Reshaping a minibinder against a C-type lectin domain from Allacma fusca

The target, a C-type lectin domain-containing protein from Allacma fusca, posed a problem of mixed chemistry. Its site combined an oily helical face with charged side chains and a strand offering backbone hydrogen bonds. A binder had to cover the nonpolar surface without stranding polar groups away from water.

Target sequence: MQPQPRIFLGLCAFAAFVQCQQQVTVGKVGSKTFILLEGSKNVDWETSESMCKAKGLQFAALENSRENGLIVMFSSSFIRDVHVCLGGTDKKSEGHWYWVASNKPLAYTNWADHEPQNNTYYNCMMMAPVGDNTKAKWQSNECDNAQCRPLCQSV

Starting binder, 93 residues: MADEITKEERKERLKELIELFEQLGIQSDVLEDIEKELEKLPEEERRKEDREFLQDLLSNLKKHRKRYGPKNSKSRVKIIDKLMEVIEKELNK

Structure prediction before any mutation:
């Protein structure tokens, strides 16, 4: 029984882009565990989804204020100055956001003022950096813009 | 009514928790949003969900304390221990 699996500095056995990613548990709400994939750089939303799946995890959904609040509170030591990729999108129909893990529309939301942007370019969700007084609100982003760190959840 | 506290008493404890977390540099005004969401629930369900969240909060706070214990100042550890004490007292009601 290992005491904590939150950090793997695993062997980088492949090409330069096979990442030595650390999995960091940032919070648990009920049976749902949220796991940050720590890496050396930001990725885009599409890559973020793929990285979660490759680890046997789902792209994170923050489905209520308790889940969102716990992530905001306890991720600051890891991601104070970076955006967090979240598993929400409106790619199927502009303005109709849903969580990819559950395929359910958003019920709880935490959008920043003037977000999400109503256009066909900004169809993917991220959280603004944690640690600012008013930041950590959700923003829309281009799905192929490498600007955030992946947040995953275990089932 | 040993388990019931007034809405005002809950607000005061919530403010204490927020102030202590802010002293650690942890953004915690989101706890007000959580309280508002919980208050939409029937009283029995609200108490159950609030208790479960406090247990999760305590568990995550313990992990935070352990992760940074060697590098934390003594004053930060005292604040963390005070937070844990406040939450544990609430859970023992």

All structures and binding outcomes here were computed, and none was measured.

In the starting model, binder F21, I26, V30, L31 and L57 gathered around target M73, while L57, N60, L61 and H64 covered target F74. Binder E49 formed a salt bridge with target R66. Each step changed the running best, initially this design, and was compared with it.

Step 1. E49D + N60H was predicted to bind far more weakly. E49 had paired with target R66, and N60, on binder helix 3, had hydrogen-bonded to the target's K28 backbone. A shorter acid and a bulkier ring might have spoiled either fit, but the variant could not be placed reliably.

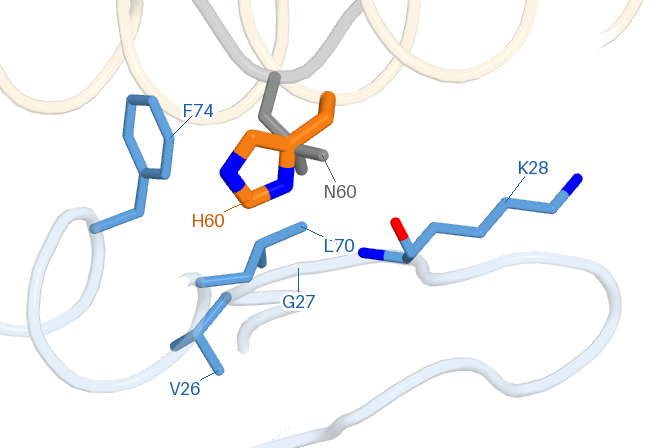
N60H overlaid on the earlier pose near target V26, K28 and F74, with the old side chain gray, the new one orange and target residues blue. These views use one predicted model apiece and draw its polar contacts as dashes; the discussion ignores those that don't recur across predictions.

Step 2. E37M + Y68L ranked much worse. Methionine could not reproduce the hydrogen bond from E37, on helix 2, to target S65. L68 settled against target F78, which tyrosine had only grazed, but the binder moved, and its V30 and L31 left target M73.

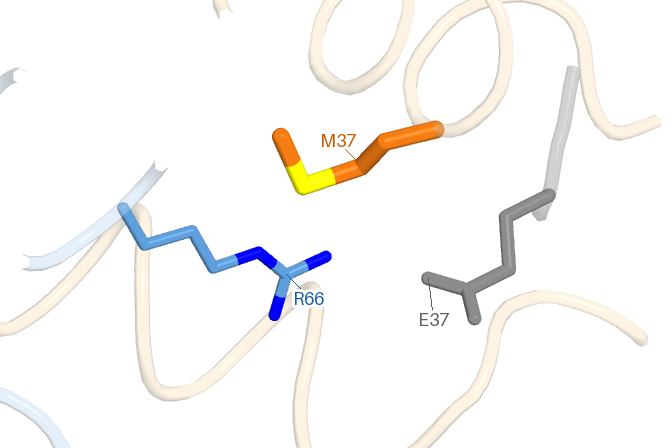
E37M near target R66, with the old binder overlaid on the new pose.

Step 3. With I34L + N60D, the modelled interface deteriorated sharply. L34 kept isoleucine's contacts with target S65 and R66, whereas D60 lost those with target F74 and the K28 backbone. Putting a charge beside a nonpolar patch, while removing the amide's hydrogen-bond donor, was a plausible cause.

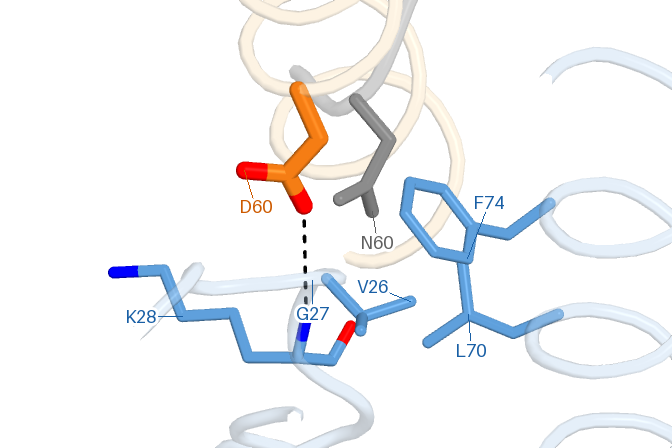
N60D near target V26, G27, K28 and F74.

Step 4. L38F + L57K was expected to reduce affinity greatly. F38 merely brushed target R66. On helix 3, K57 retained leucine's contact with target M73 but lost F74, and probably brought its charge into oily surroundings at a cost.

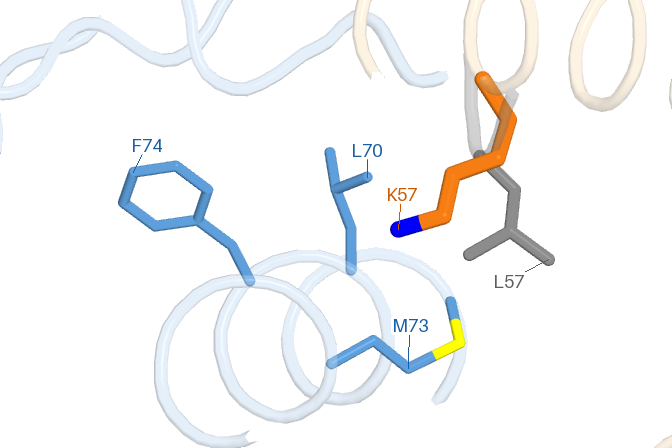
L57K near target L70, M73 and F74, with the old binder overlaid on the new pose.

Step 5. L31Y + F53Q was predicted to be very harmful. L31 had rested against target M73, but tyrosine found no lasting partner. Q53 still met target R66, though without the broad ring that may have suited arginine's flat end.

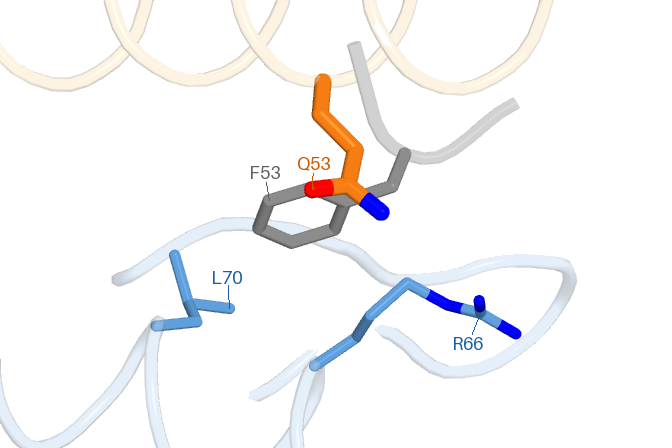
F53Q near target R66 and L70.

Step 6. E37G + L57I ranked worse. Glycine gave up the hydrogen bond to target S65 and may have loosened helix 2. Isoleucine kept target M73 but lost F74, hinting that shape mattered at position 57 as well as oiliness.

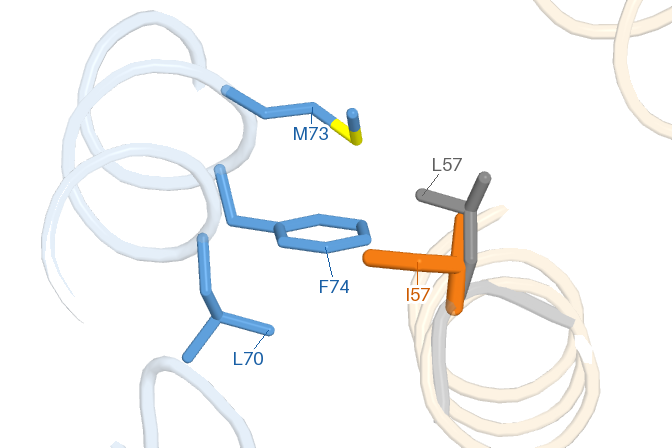
L57I near target L70, M73 and F74.

Step 7. I26W + D33K was predicted to bind much more weakly. The large tryptophan, in the binder's loop, traded target M73 for F74. D33 had only skimmed target S65, and its replacement put a positive charge near target K137, where repulsion was likely.

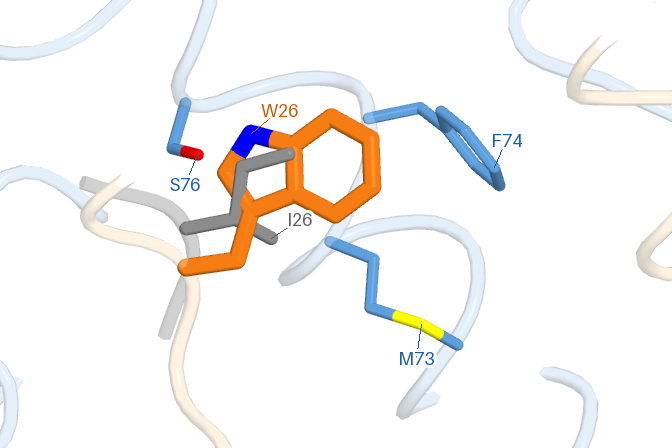
I26W near target M73, F74 and S76.

Step 8. For L38R + R67K, the modelled interface deteriorated. Position 38 had no stable target contact either way. K67, on helix 3, gained a hydrogen bond to target Q22 and a salt bridge to target E38, yet binder V30 slipped off target G69 and M73. The new polar contacts apparently did not compensate.

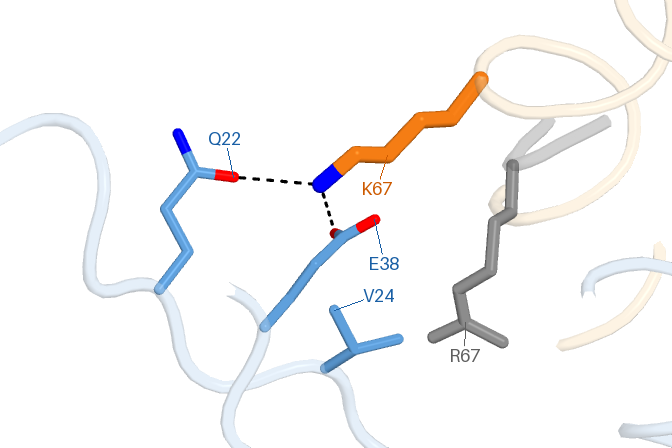
R67K near target Q22, V24 and E38, with the old binder overlaid on the new pose.

Step 9. F21L + F53Y was predicted to be harmless, with no clear gain, and was not kept. Although the binder shifted, L21 still met target M73 and Y53 still met target R66. Preserving nonpolar character at the first position and a ring at the second seemed sufficient.

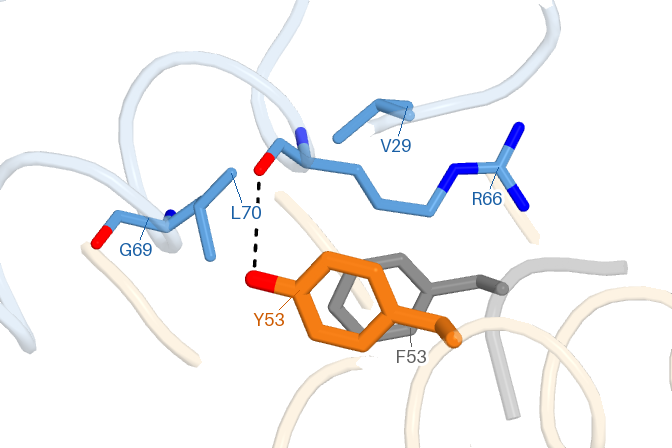
F53Y near target R66, G69 and L70.

Step 10. D56S + S73E ranked better and became the running best. On helix 3, the smaller, neutral serine hydrogen-bonded to the target's K28 backbone, where aspartate had used that of G30. E73, in a binder loop, only approached target R80. The binder resettled, with I26 against target V72 and S76, and D29 paired with target K137. Similar shifts had accompanied poorer variants, so these contacts alone did not explain the gain.

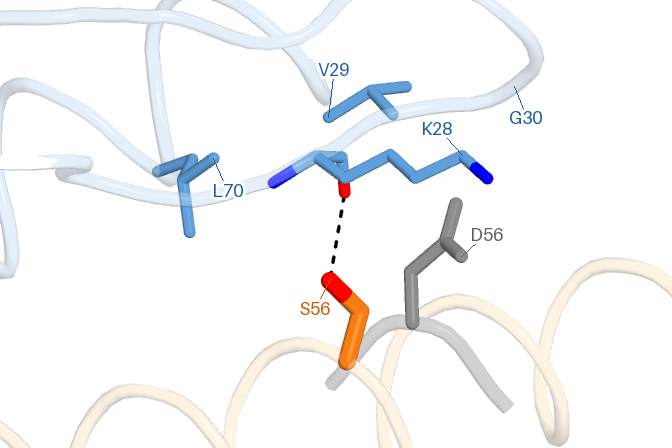
D56S near target K28, V29 and G30.

Step 11. E52K + H64Y was expected to reduce affinity substantially. Position 52 stayed off the interface. Y64 preserved histidine's hydrogen bonds to the target's T25 and V26 backbone and touched more of that strand, but binder L61 lost target F78 and binder L83 lost target M73. The larger ring may have displaced other packing.

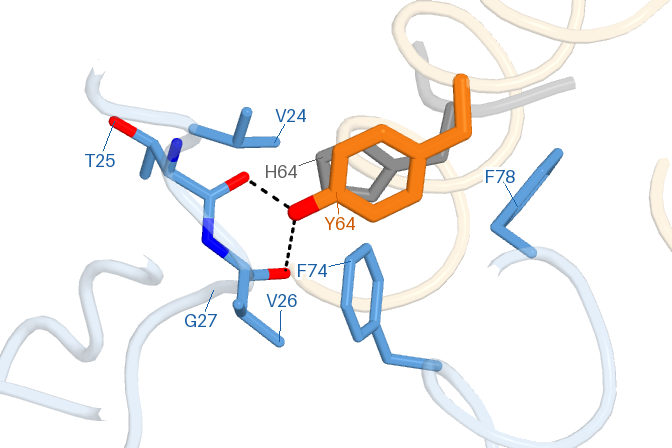
H64Y near target T25, V26, F74 and F78.

Step 12. R67I + K71R was predicted to bind more tightly and was carried forward with the step 10 changes. R67 had by then been touching target V24 and pairing with target E38, whereas neither new residue held a target contact. Binder L57 and N60 gained target L70, and N60 regained target F74. The benefit may have been indirect, through better seating of helix 3.

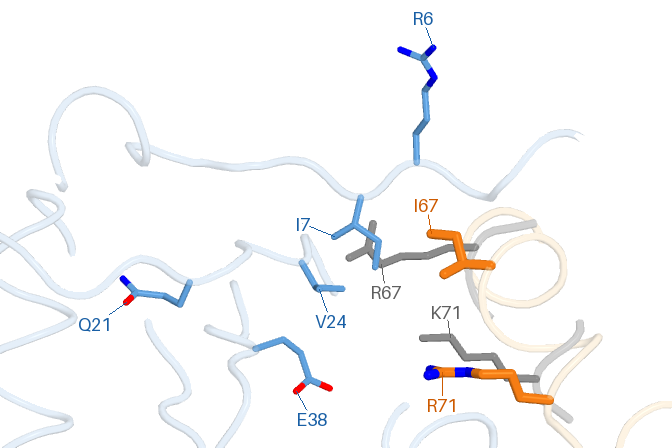
R67I + K71R, shown with target Q21, V24 and E38.

Step 13. Q27Y + K63F ranked far worse. Y27 added target V72 to the loop's contact with K135, and F63 leaned on target T25, which lysine had scarcely reached. However, the binder moved, separating I26 from target V72 and S76 and breaking D29's salt bridge to target K137.

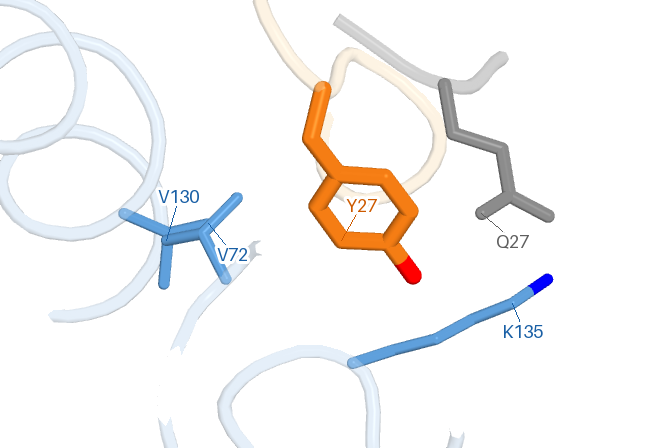
Q27Y near target V72, V130 and K135, with the old binder overlaid on the new pose.

Step 14. With Q27Y + R76K, the modelled interface deteriorated severely. Y27 kept the contact with target K135. R76, on helix 4, had hydrogen-bonded to the target's S76 backbone, but lysine lost that bond and sat near the like charge of target R80.

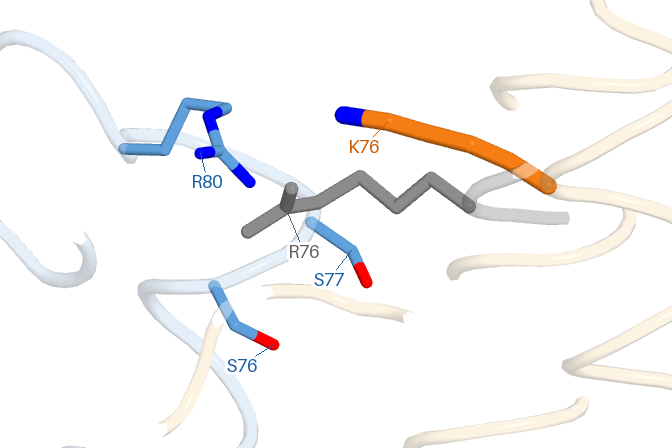
R76K near target S76, S77 and R80.

Step 15. E37D + E52K was predicted to be harmful. K52 again made no lasting target contact. D37 retained the hydrogen bonds to target S65 but not glutamate's packing there, and binder L57 lost target L70. The shorter side chain may have pulled the binder out of position.

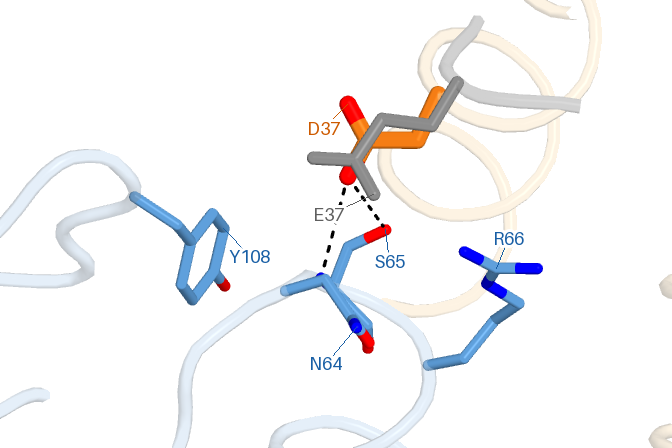
E37D near target S65, R66 and Y108.

Step 16. I26F + Q27Y was predicted to bind more weakly. F26 exchanged target V72 and S76 for F74, while Y27 spread across target V72, V130 and K135. Binder D29 lost target K137, and binder D33 and I34 lost their backbone hydrogen bonds to target S65, suggesting that loop bulk disturbed helix 2.

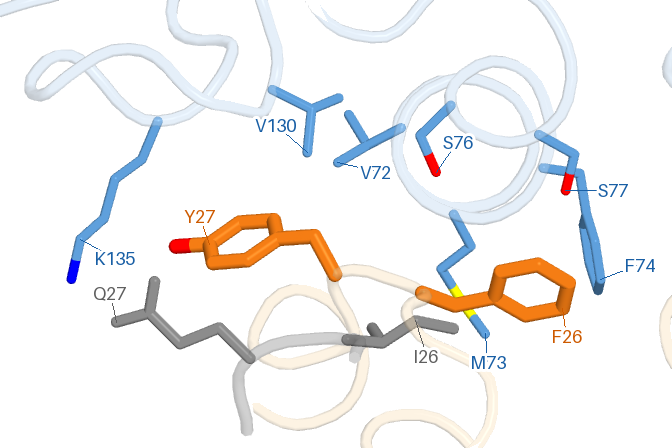
I26F + Q27Y near target V72, F74, V130 and K135, with the old binder overlaid on the new pose.

Step 17. F21V + L24D ranked much worse. On helix 1, F21 had covered target M73, and L24 had lightly touched target S76, S77 and V130. Reduced bulk or the new charge could have been responsible, but no dependable binding arrangement emerged to examine.

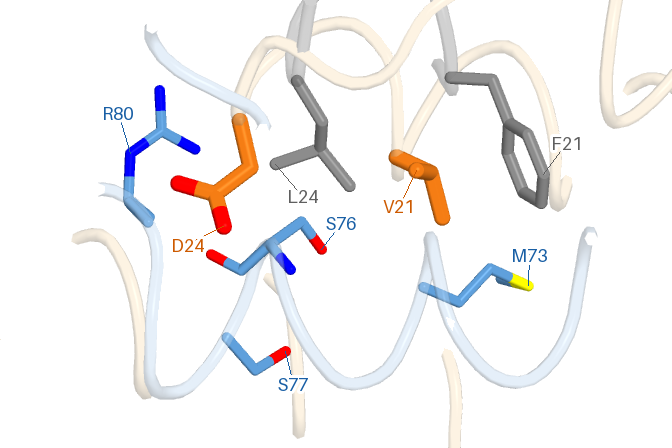
F21V + L24D near target M73, S76 and S77.

The overall best was the step 12 design, carrying D56S + R67I + K71R + S73E. It ranked far better than the start, and its interface was predicted with confidence.

Final binder: MADEITKEERKERLKELIELFEQLGIQSDVLEDIEKELEKLPEEERRKEDREFLQSLLSNLKKHRKIYGPRNEKSRVKIIDKLMEVIEKELNK

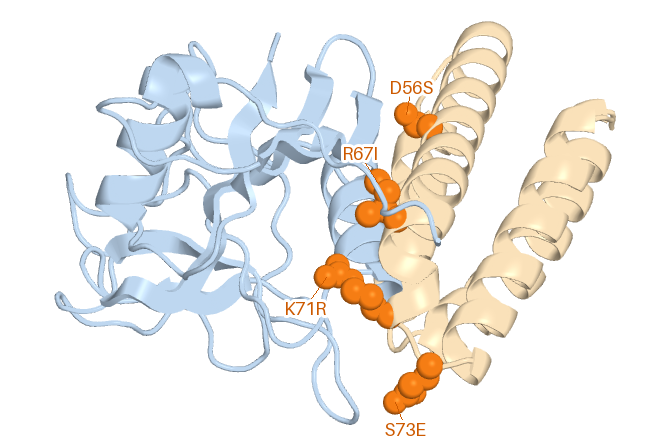
The final complex, with the target pale blue, the binder pale orange and side chains differing from the start as orange spheres.

Because changes came in pairs, the preferences of single positions remained inferences. The predictions favored nonpolar cover for target L70, V72, M73, F74 and F78, supplied by phenylalanine or leucine at binder position 21, isoleucine at 26 and leucine at 57 and 61, with Y68 and I80 also meeting target F78. Along the target's strand they favored compact polar residues, namely binder S56, N60 and H64.

Around this core, the preferred binder had an aromatic ring at 53 and glutamate at 49 for target R66, glutamate at 37 for target S65, aspartate at 29 for target K137 and arginine at 76 for the target's S76 backbone. The predictions disfavored variants with large rings at binder positions 26 and 27, charges at 57 or 60, or new lysines near target K137 and R80. Extra contacts at the edge, even a salt bridge, were no guarantee of tighter predicted binding.